# A nanobody interface on aminodeoxychorismate/anthranilate synthase component II

The surface covered by this nanobody centres on leucine-bearing loops, flanked by helices and strands that present aromatic and charged side chains. It belongs to aminodeoxychorismate/anthranilate synthase component II from Bacteroidota. All structures and binding effects described here are computed, not measured.

Target sequence: MILIVDNFDSFTYNLVDYFNQLGEECEVIRNDISPNVLDKGKYSALVLSPGPGKPEEAGYLMEFIKSFENELPILGICLGHQAIAKYFGADVKKAIKPMHGKLSGIHPLTEDELLEGINQAFNVVRYHSLVVGSLENTLLRPLASSNENENMIFKHQLLPIYGIQYHPEAALTEHGLKILSNWNAMVKRKSEGIENKL

Starting nanobody sequence: QVQLVESGGGLVQAGGSLRLSCAASGFTISDYSTGWYRQAPGKQRELVAAIASNGGTHYADFVKGRFTISRGNAKNTVYLQMNSLSVEDTAVYYCATAEEDRPFFIDDLYWGQGTQVTVSS

The predicted pose of the binder on its target:
């Protein structure tokens, strides 16, 4: 079961629908519920939704990252991407140009399992006025960028953690379901193939 | 031959210190990100501290300023200085490196064999 932390986002249930299409059950909770009251053993992964405002002001969002970084695979989307970046010591700053539901070209910077079957530039829906920067001083590796060289995807090099700045759940985003399928395949491989060394 | 070898574990009293070493051979460790992980009996393996190829560091919250990760490039070695040890720090400690373009799963890292740290009260 996937845990989705809803940051009061209008489109959180588009994410739920995509994961349901991939055969996954989701539990949705809002960011005003403390992670400390959850049974962590119930979940196979954590998804951090889009949402308004700054990541440090979004209820328990930062605390969810802290509480789960060693427990579950984590995927952060838009606000969730920014929250992960901030937690790991990157900057969250104003975008060069705010995006209000516009299509934007992005391109892969390197190969990764998340991008399996995606090797060309593609168009995505973006809804944000903030972006991440200063990844070079962190354990977050950029995987894709916009034409303005703003980070659009990163991964953590040593933890099973990804961030996506754009909206893969938006209908006009190219490869939205494919990227979530690639991520979900990695989550399932961890659940089936990883031994708990004792 | 690519190899990581941990050393410096042992038995220590609570409040004591240990320095772990992760010696790399067959590759240049400073070209990669390296993490120290630990696994206590019956628990999942967890990241303790990490150092990026450019020298940026990250610590798990439970470290609370007690541990310091560093890298000796001349010795091709990553270190973990552990101070103010408590019984909860008892675990097998592993180092691992992330190769470029590798998947993010823990089983896709290149692992050492581990070194035991035991903290007695």
């Amino acid at each position: 079961m996937i845990l989705i932390v809803d940051n009061f986002d209008s489109f959180t249930y588009n994410l739920v629908d995509y994961f349901n299409q991939l055969g996954e059950e989701c539990e949705v909770i809002r960011n005003d519920i403390s992670p400390n009251v959850l049974d962590k053993g119930k979940y196979s992964a954590l998804v951090l939704s889009p949402g308004p405002g700054k990541p440090e002001e979004a209820g328990y969002l930062m605390e969810f990252i802290k509480s789960f970084e060693n427990e579950l695979p984590i995927l952060g989307i838009c606000l969730g991407h920014q929250a992960i970046a901030k937690y790991f010591g990157a900057d969250v700053k104003k975008a060069i140009k705010p995006m209000h539901g516009k299509l934007s070209g992005i391109h892969p910077l390197t190969e990764d399992e998340l991008l399996e079957g995606i090797n060309q530039a593609f168009n995505v829906v973006r809804y944000h006025s903030l972006v991440v920067g200063s990844l070079e001083n962190t354990l977050l590796r950029p995987l894709a960028s916009s034409n303005e060289n703003e980070n659009m995807i990163f991964k953590h090099q040593l933890l099973p953690i990804y961030g996506i700045q754009y909206h893969p759940e938006a209908a006009l985003t190219e490869h939205g379901l494919k990227i979530l399928s690639n991520w979900n395949a990695m989550v399932k491989r961890k659940s089936e193939g990883i031994e708990n060394k004792l | 031959q690519v190899q990581l070898v941990e050393s410096g574990g042992g038995l220590v009293q609570a409040g004591g210190s240990l320095r772990l070493s992760c010696a790399a051979s067959g590759f240049t460790i400073s070209d990669y990100s390296t993490g120290w992980y630990r696994q206590a009996p019956g628990k999942q393996r967890e990241l303790v501290a990490a150092i990026a190829s450019n020298g940026g560091t990250h610590y798990a919250d439970f470290v609370k300023g007690r541990f310091t990760i560093s890298r000796g490039n001349a010795k091709n070695t990553v270190y973990l200085q552990m101070n103010s040890l408590s019984v909860e720090d008892t675990a097998v400690y592993y180092c691992a490196t992330a190769e470029e373009d590798r998947p993010f799963f823990i089983d896709d890292l290149y692992w050492g064999q581990g070194t035991q740290v035991t903290v007695s009260s």

Each variant is made from the best design so far, called the reference, and compared with it. Replacements are always in the binder, whose binding loops are CDR1, CDR2 and CDR3. Numbering is sequential along each chain and follows no antibody scheme.

## CDR3 and the surface around target Leu139

The first variant combines F104W and D107N. Binder Phe104 rests against target Pro160, Tyr162, Trp183 and Met186, while Asp107 has no steady partner. Think of the pair as a predicted downgrade to binding. Trp104 only grazes target Glu113, Asn107 grazes Lys190, and binder Phe105 loses target Val187. The larger indole may fit the hydrophobic patch poorly.

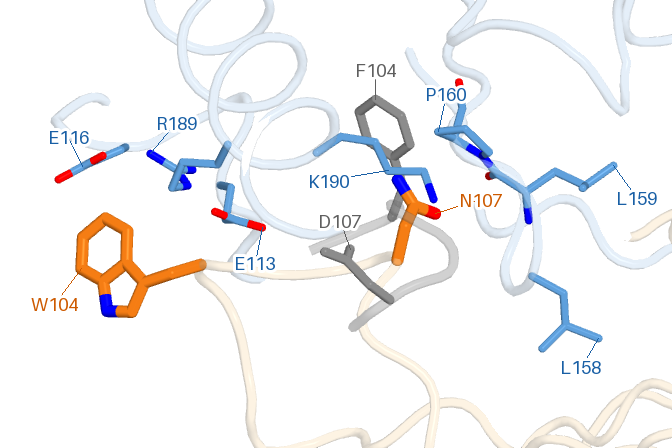
F104W and D107N near target Glu113, Pro160 and Lys190, with old side chains gray, new ones orange and target residues blue. Each close-up shows one of several predicted models, with close polar atoms joined by dashes; some don't hold up in repeat predictions, and the text doesn't count them.

A50L, R102K and P103L alter binder Ala50, which contacts target Leu139, and Arg102 and Pro103, which respectively hydrogen-bond to and brush target Lys155. This variant is expected to bind far more weakly than the reference. The binder shifts, Leu50 meets target Leu158, and Lys102 pairs with Glu113 but approaches the like-charged Arg189. Bulk at position 50 may displace the binder, whose Ser33 loses its bond to target Gln157.

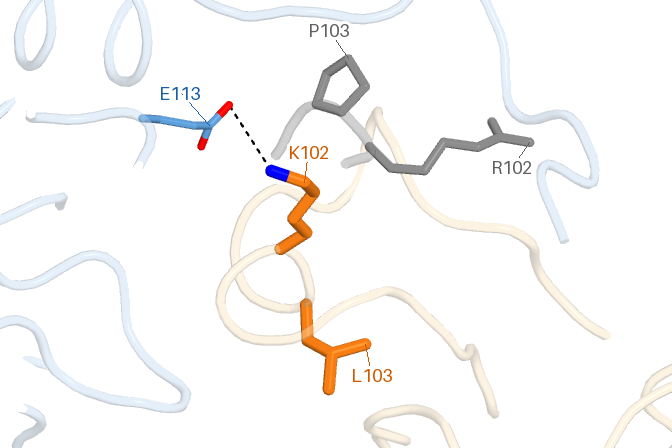
R102K and P103L beside target Glu113.

E100D and D101P change two binder residues that form salt bridges with target Arg141; Asp101 also hydrogen-bonds to target Thr110. On this prediction, the pair would make binding stronger, and it enters the reference. Neither new residue holds a steady contact, but the pose shifts and binder Glu99 takes over the Arg141 bridge. Proline may help by restricting the loop, although its effect is not isolated.

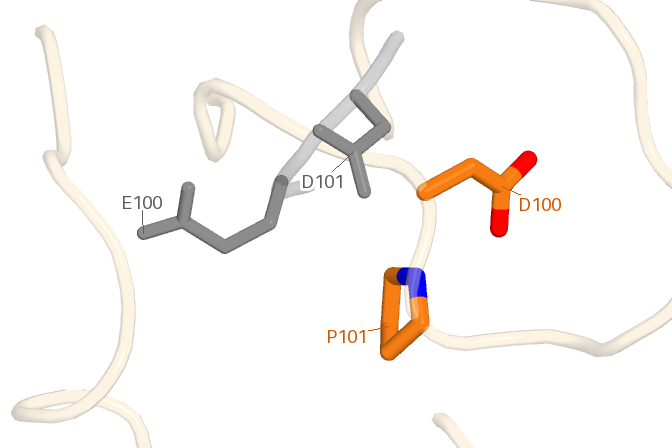
E100D and D101P, with no target residue close enough to be drawn.

I29L, E99L and F105G replace the bridging Glu99 along with binder Ile29 and Phe105, neither of which has a steady contact in this reference. The set amounts to a computed downgrade to binding. Leu99 has no partner and Gly105 skims target Pro160 in a shifted pose. Losing the salt bridge plausibly outweighs binder Phe104's renewed contact with target Pro160 and Tyr162.

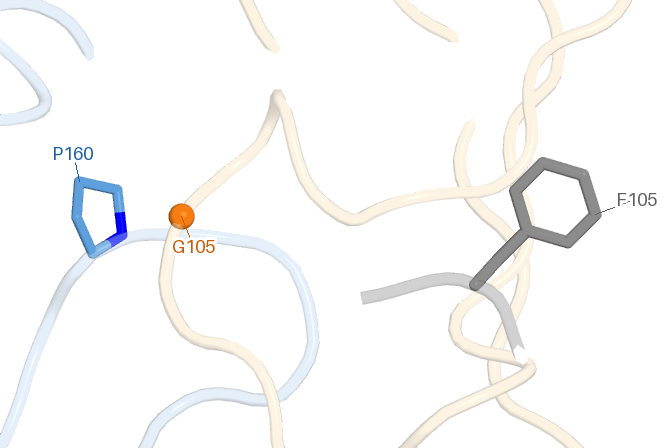
F105G beside target Pro160.

A50M and G56Y enlarge binder Ala50, seated on target Leu139, and Gly56, in light contact with target Asn137 and Leu139. The variant is predicted to bind far more weakly than the reference. No reliable pose emerges, so crowding around Leu139 is only a conjecture.

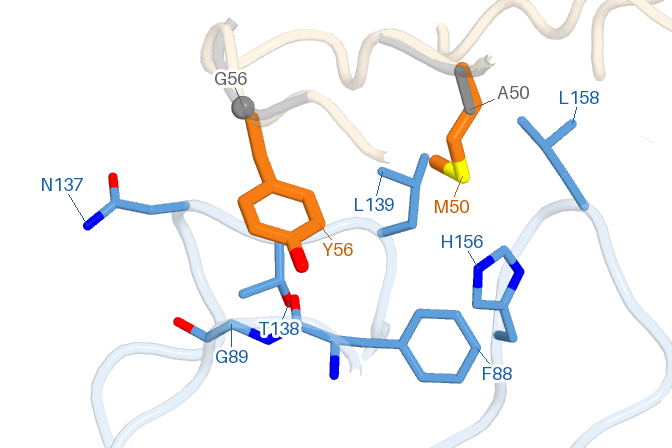
A50M and G56Y laid onto the reference pose, near target Asn137, Thr138 and Leu139.

S53P, P103K and F105G all fall at binder positions without persistent target contacts. As modelled, they would make binding stronger, and all three are carried forward. The new residues likewise lack steady partners, and binder Ala52 leaves target Leu139. The contacts do not explain the gain; altered loop conformation is one possibility.

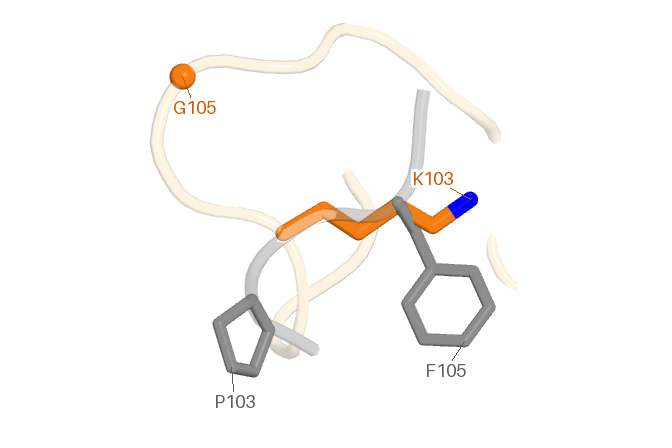
P103K and F105G, with no target residue near enough to show.

## CDR1, CDR2 and the base of CDR3

N54Q, G56R and A98S affect binder Asn54, bonded to the target's Glu136 backbone, the lightly engaged Gly56, and Ala98, which lies against target Gln157 and Leu158. These replacements are a predicted downgrade. Arg56 gains a hydrogen bond to the target's Asn137 backbone, but Gln54 loses the Glu136 bond and Ser98 retains only Gln157. The added contacts apparently fail to cover the losses.

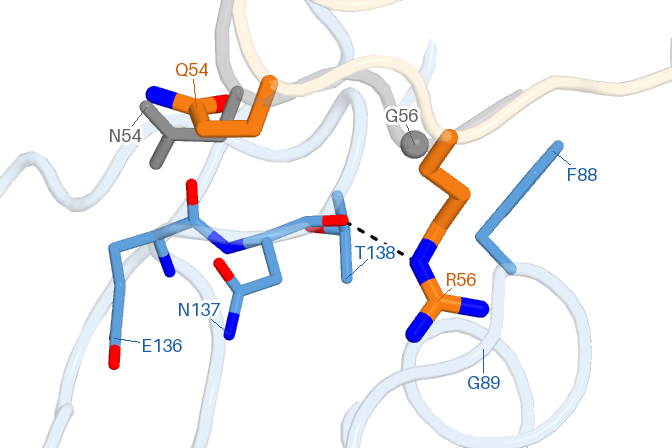
N54Q and G56R near target Gly89, Glu136, Asn137 and Thr138.

The next variant carries S33T, T34V and G55N. Binder Ser33 hydrogen-bonds to target Gln157, Thr34 brushes target Leu158, and Gly55 has no steady partner. Much weaker binding than the reference is expected. Thr33 keeps the bond and adds Leu158, while Val34 and Asn55 change little. Binder His58 loses target Tyr87, but the contacts do not readily explain so large a decline.

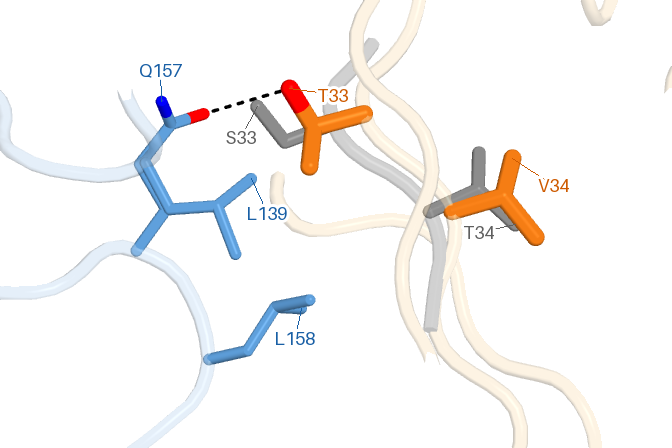
S33T and T34V near target Leu139, Gln157 and Leu158.

H58K, A96V and A98F follow. Binder His58 hydrogen-bonds to target Glu69 and leans on Tyr87 and Phe88; binder Ala96 grazes target Leu158, where Ala98 also sits. On this prediction, the set would make binding far weaker. The complex cannot be placed with confidence. Lysine may be a poor substitute for a flat ring, or phenylalanine may overfill position 98.

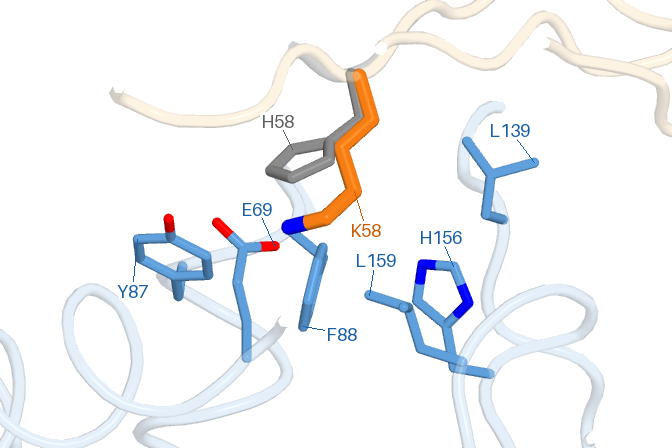
H58K laid onto the reference pose, near target Glu69, Tyr87 and Phe88.

I51Y, N54K and H58W replace binder Ile51, which skims target Leu139, and the hydrogen-bond partners of target Glu136 and Glu69. Think of this as a modelled downgrade. In a shifted pose, Tyr51 still skims Leu139, Lys54 lies against Glu136, and Trp58 contacts target Glu69, Phe88 and Leu139. Both hydrogen bonds disappear, suggesting that packing alone does not replace them.

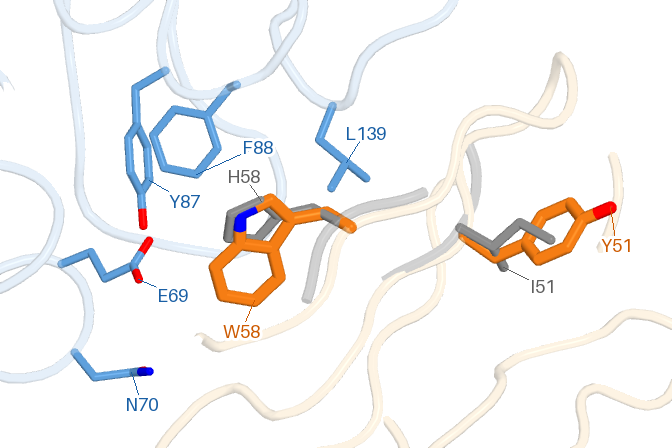
I51Y and H58W near target Glu69, Phe88 and Leu139.

H58M, A98Y and D107K revisit binder His58 and Ala98 and reverse the charge of Asp107, which now bridges to target Arg141 and Lys155 while lying near Asp112. Predicted binding is far weaker than that of the reference. No dependable pose is available, but a lysine facing two basic residues, bulk at 98 and loss of the histidine could each contribute.

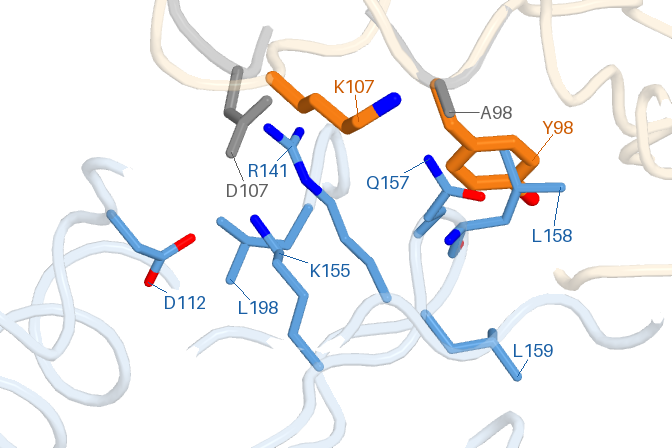
A98Y and D107K laid onto the reference pose, near target Arg141, Lys155 and Leu158.

A50W, H58L and E99W change the binder's partners for target Leu139, Glu69 and Arg141, respectively. By computation, they would make binding far weaker. The binder's placement is uncertain. Leucine cannot supply the side-chain hydrogen bond, nor tryptophan the salt bridge, and position 50 probably lacks room for an indole.

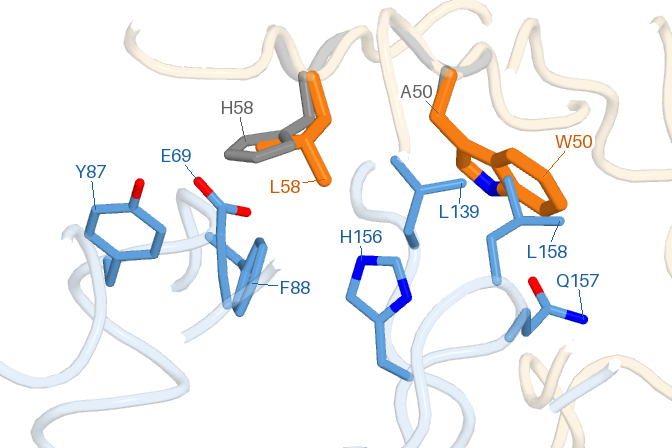
A50W and H58L laid onto the reference pose, near target Glu69, Phe88 and Leu139.

## The central loops and the CDR3 tip

S33A, I106L and D108G remove the binder hydroxyl at target Gln157 and change two CDR3 residues without steady contacts. The set is a predicted upgrade to binding and joins the reference. Ala33 nestles against target Gln157 and Leu158, Leu106 brushes Leu158, and Gly108 remains unengaged. The pose shifts, bringing binder Pro101 against target Arg141 with a backbone hydrogen bond to Lys155. The serine's bond seems dispensable, and a reseated CDR3 may account for the gain.

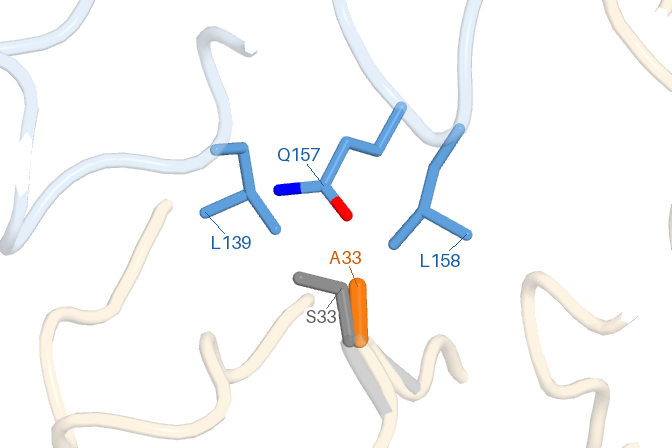
S33A near target Leu139, Gln157 and Leu158.

K103E and F104W alter binder Lys103, whose backbone bonds to target Lys155, and Phe104, now set among target Pro73, Pro160, Tyr162, Met186, Val187 and Lys190. The variant is expected to bind more weakly than the reference. Glu103 keeps its bond, but Trp104 loses Val187 and Lys190, and the backbone bonds from binder positions 102 and 104 to target Glu113 vanish. Tryptophan again seems to seat less well.

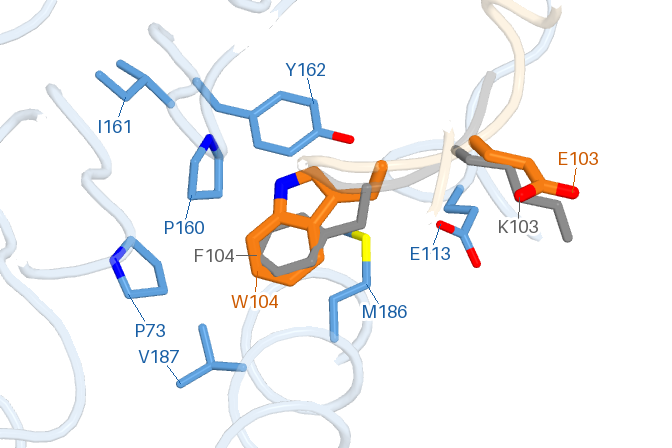
K103E and F104W near target Pro73, Glu113, Tyr162 and Met186.

Y59A, P101V and F104L involve binder Tyr59, which has no lasting contact, Pro101 at target Arg141 and Lys155, and Phe104 in its hydrophobic patch. On this prediction, they would make binding far weaker. No trustworthy pose results. Losing proline's rigidity and the phenyl ring may unseat CDR3, though Y59A could also matter.

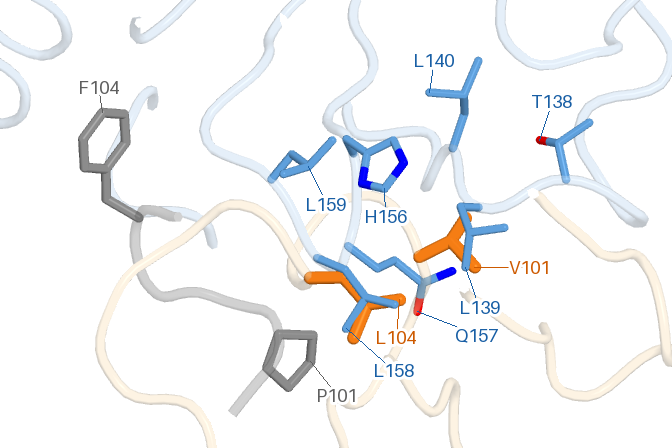
P101V and F104L laid onto the reference pose, with target Leu139, Gln157 and Leu158.

A52K, G56A and L109K change binder Ala52, back against target Leu139, Gly56 at the edge of that site, and Leu109, which grazes target Gln157 and Leu158. The set is a large computed downgrade. The binding geometry is unresolved, but long, charged side chains plausibly suit these leucine surfaces poorly.

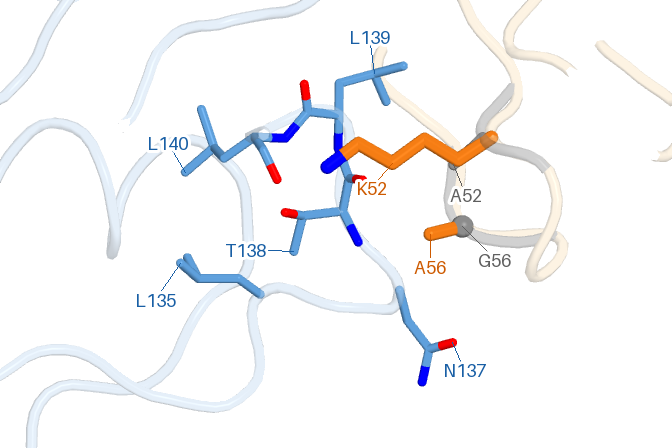
A52K and G56A laid onto the reference pose, near target Asn137, Thr138 and Leu139.

H58N, K103G and F104W replace the binder's partners for target Glu69, Lys155 and the Tyr162 patch. This variant is predicted to bind far more weakly than the reference. Asn58 loses the Glu69 bond and merely brushes target Phe88 and Leu139. Gly103 keeps its backbone bond, Trp104 again sheds contacts, and binder Arg102 releases target Glu111 and Glu113. Disruption at both ends of the interface probably adds up.

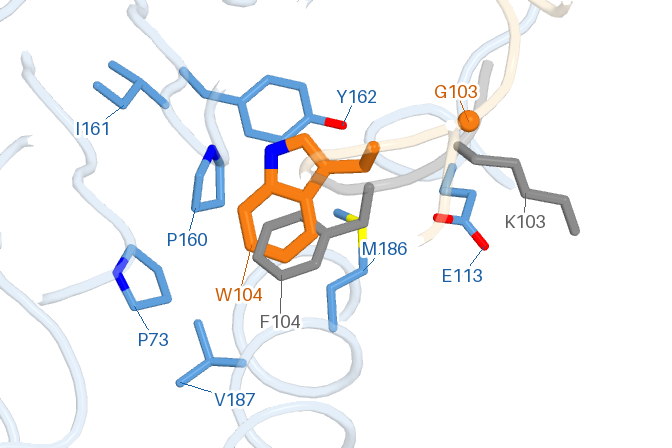
K103G and F104W near target Glu113, Pro160, Tyr162 and Met186.

## The interface as a whole

The best design carries S33A, S53P, E100D, D101P, P103K, F105G, I106L and D108G. It is predicted to bind far better than the starting nanobody, and its interface is modelled with confidence.

Final sequence: QVQLVESGGGLVQAGGSLRLSCAASGFTISDYATGWYRQAPGKQRELVAAIAPNGGTHYADFVKGRFTISRGNAKNTVYLQMNSLSVEDTAVYYCATAEDPRKFGLDGLYWGQGTQVTVSS

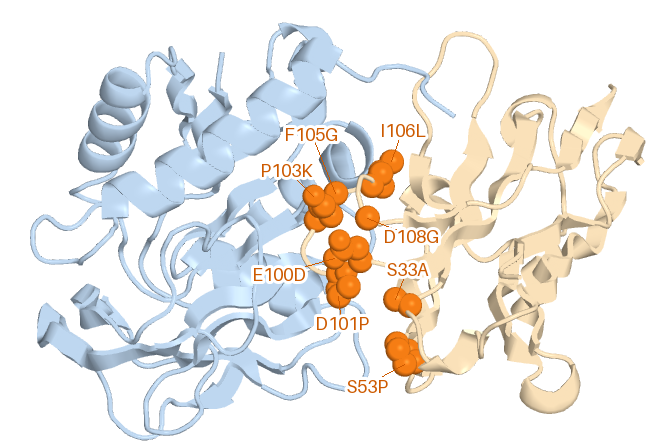
The final complex, with the target pale blue, the binder pale orange and side chains that differ from the start as orange spheres.

Because every variant combines replacements, preferences at single positions remain inferences. The predictions favor two rings on the binder: His58, bonding to target Glu69 beside Tyr87 and Phe88, and Phe104, on the target's Pro160, Tyr162 and Met186 patch. Between them, they favor small side chains, with alanine at 33 against target Gln157 and Leu158, and at 50 and 52 against Leu139.

Hydrogen bonds from binder Tyr37, the Leu47 backbone and Asn54 reach target Leu158, Asn70 and Glu136, respectively. In CDR3, the favored arrangement has proline at 101, arginine at 102 paired with target Glu111, and backbone bonds to target Lys155 and Glu113.

The predictions disfavor variants that add bulk at binder positions 50, 52, 56 or 98, replace Asn54 or His58, remove the acids at 99 or 107, or put tryptophan or leucine at 104.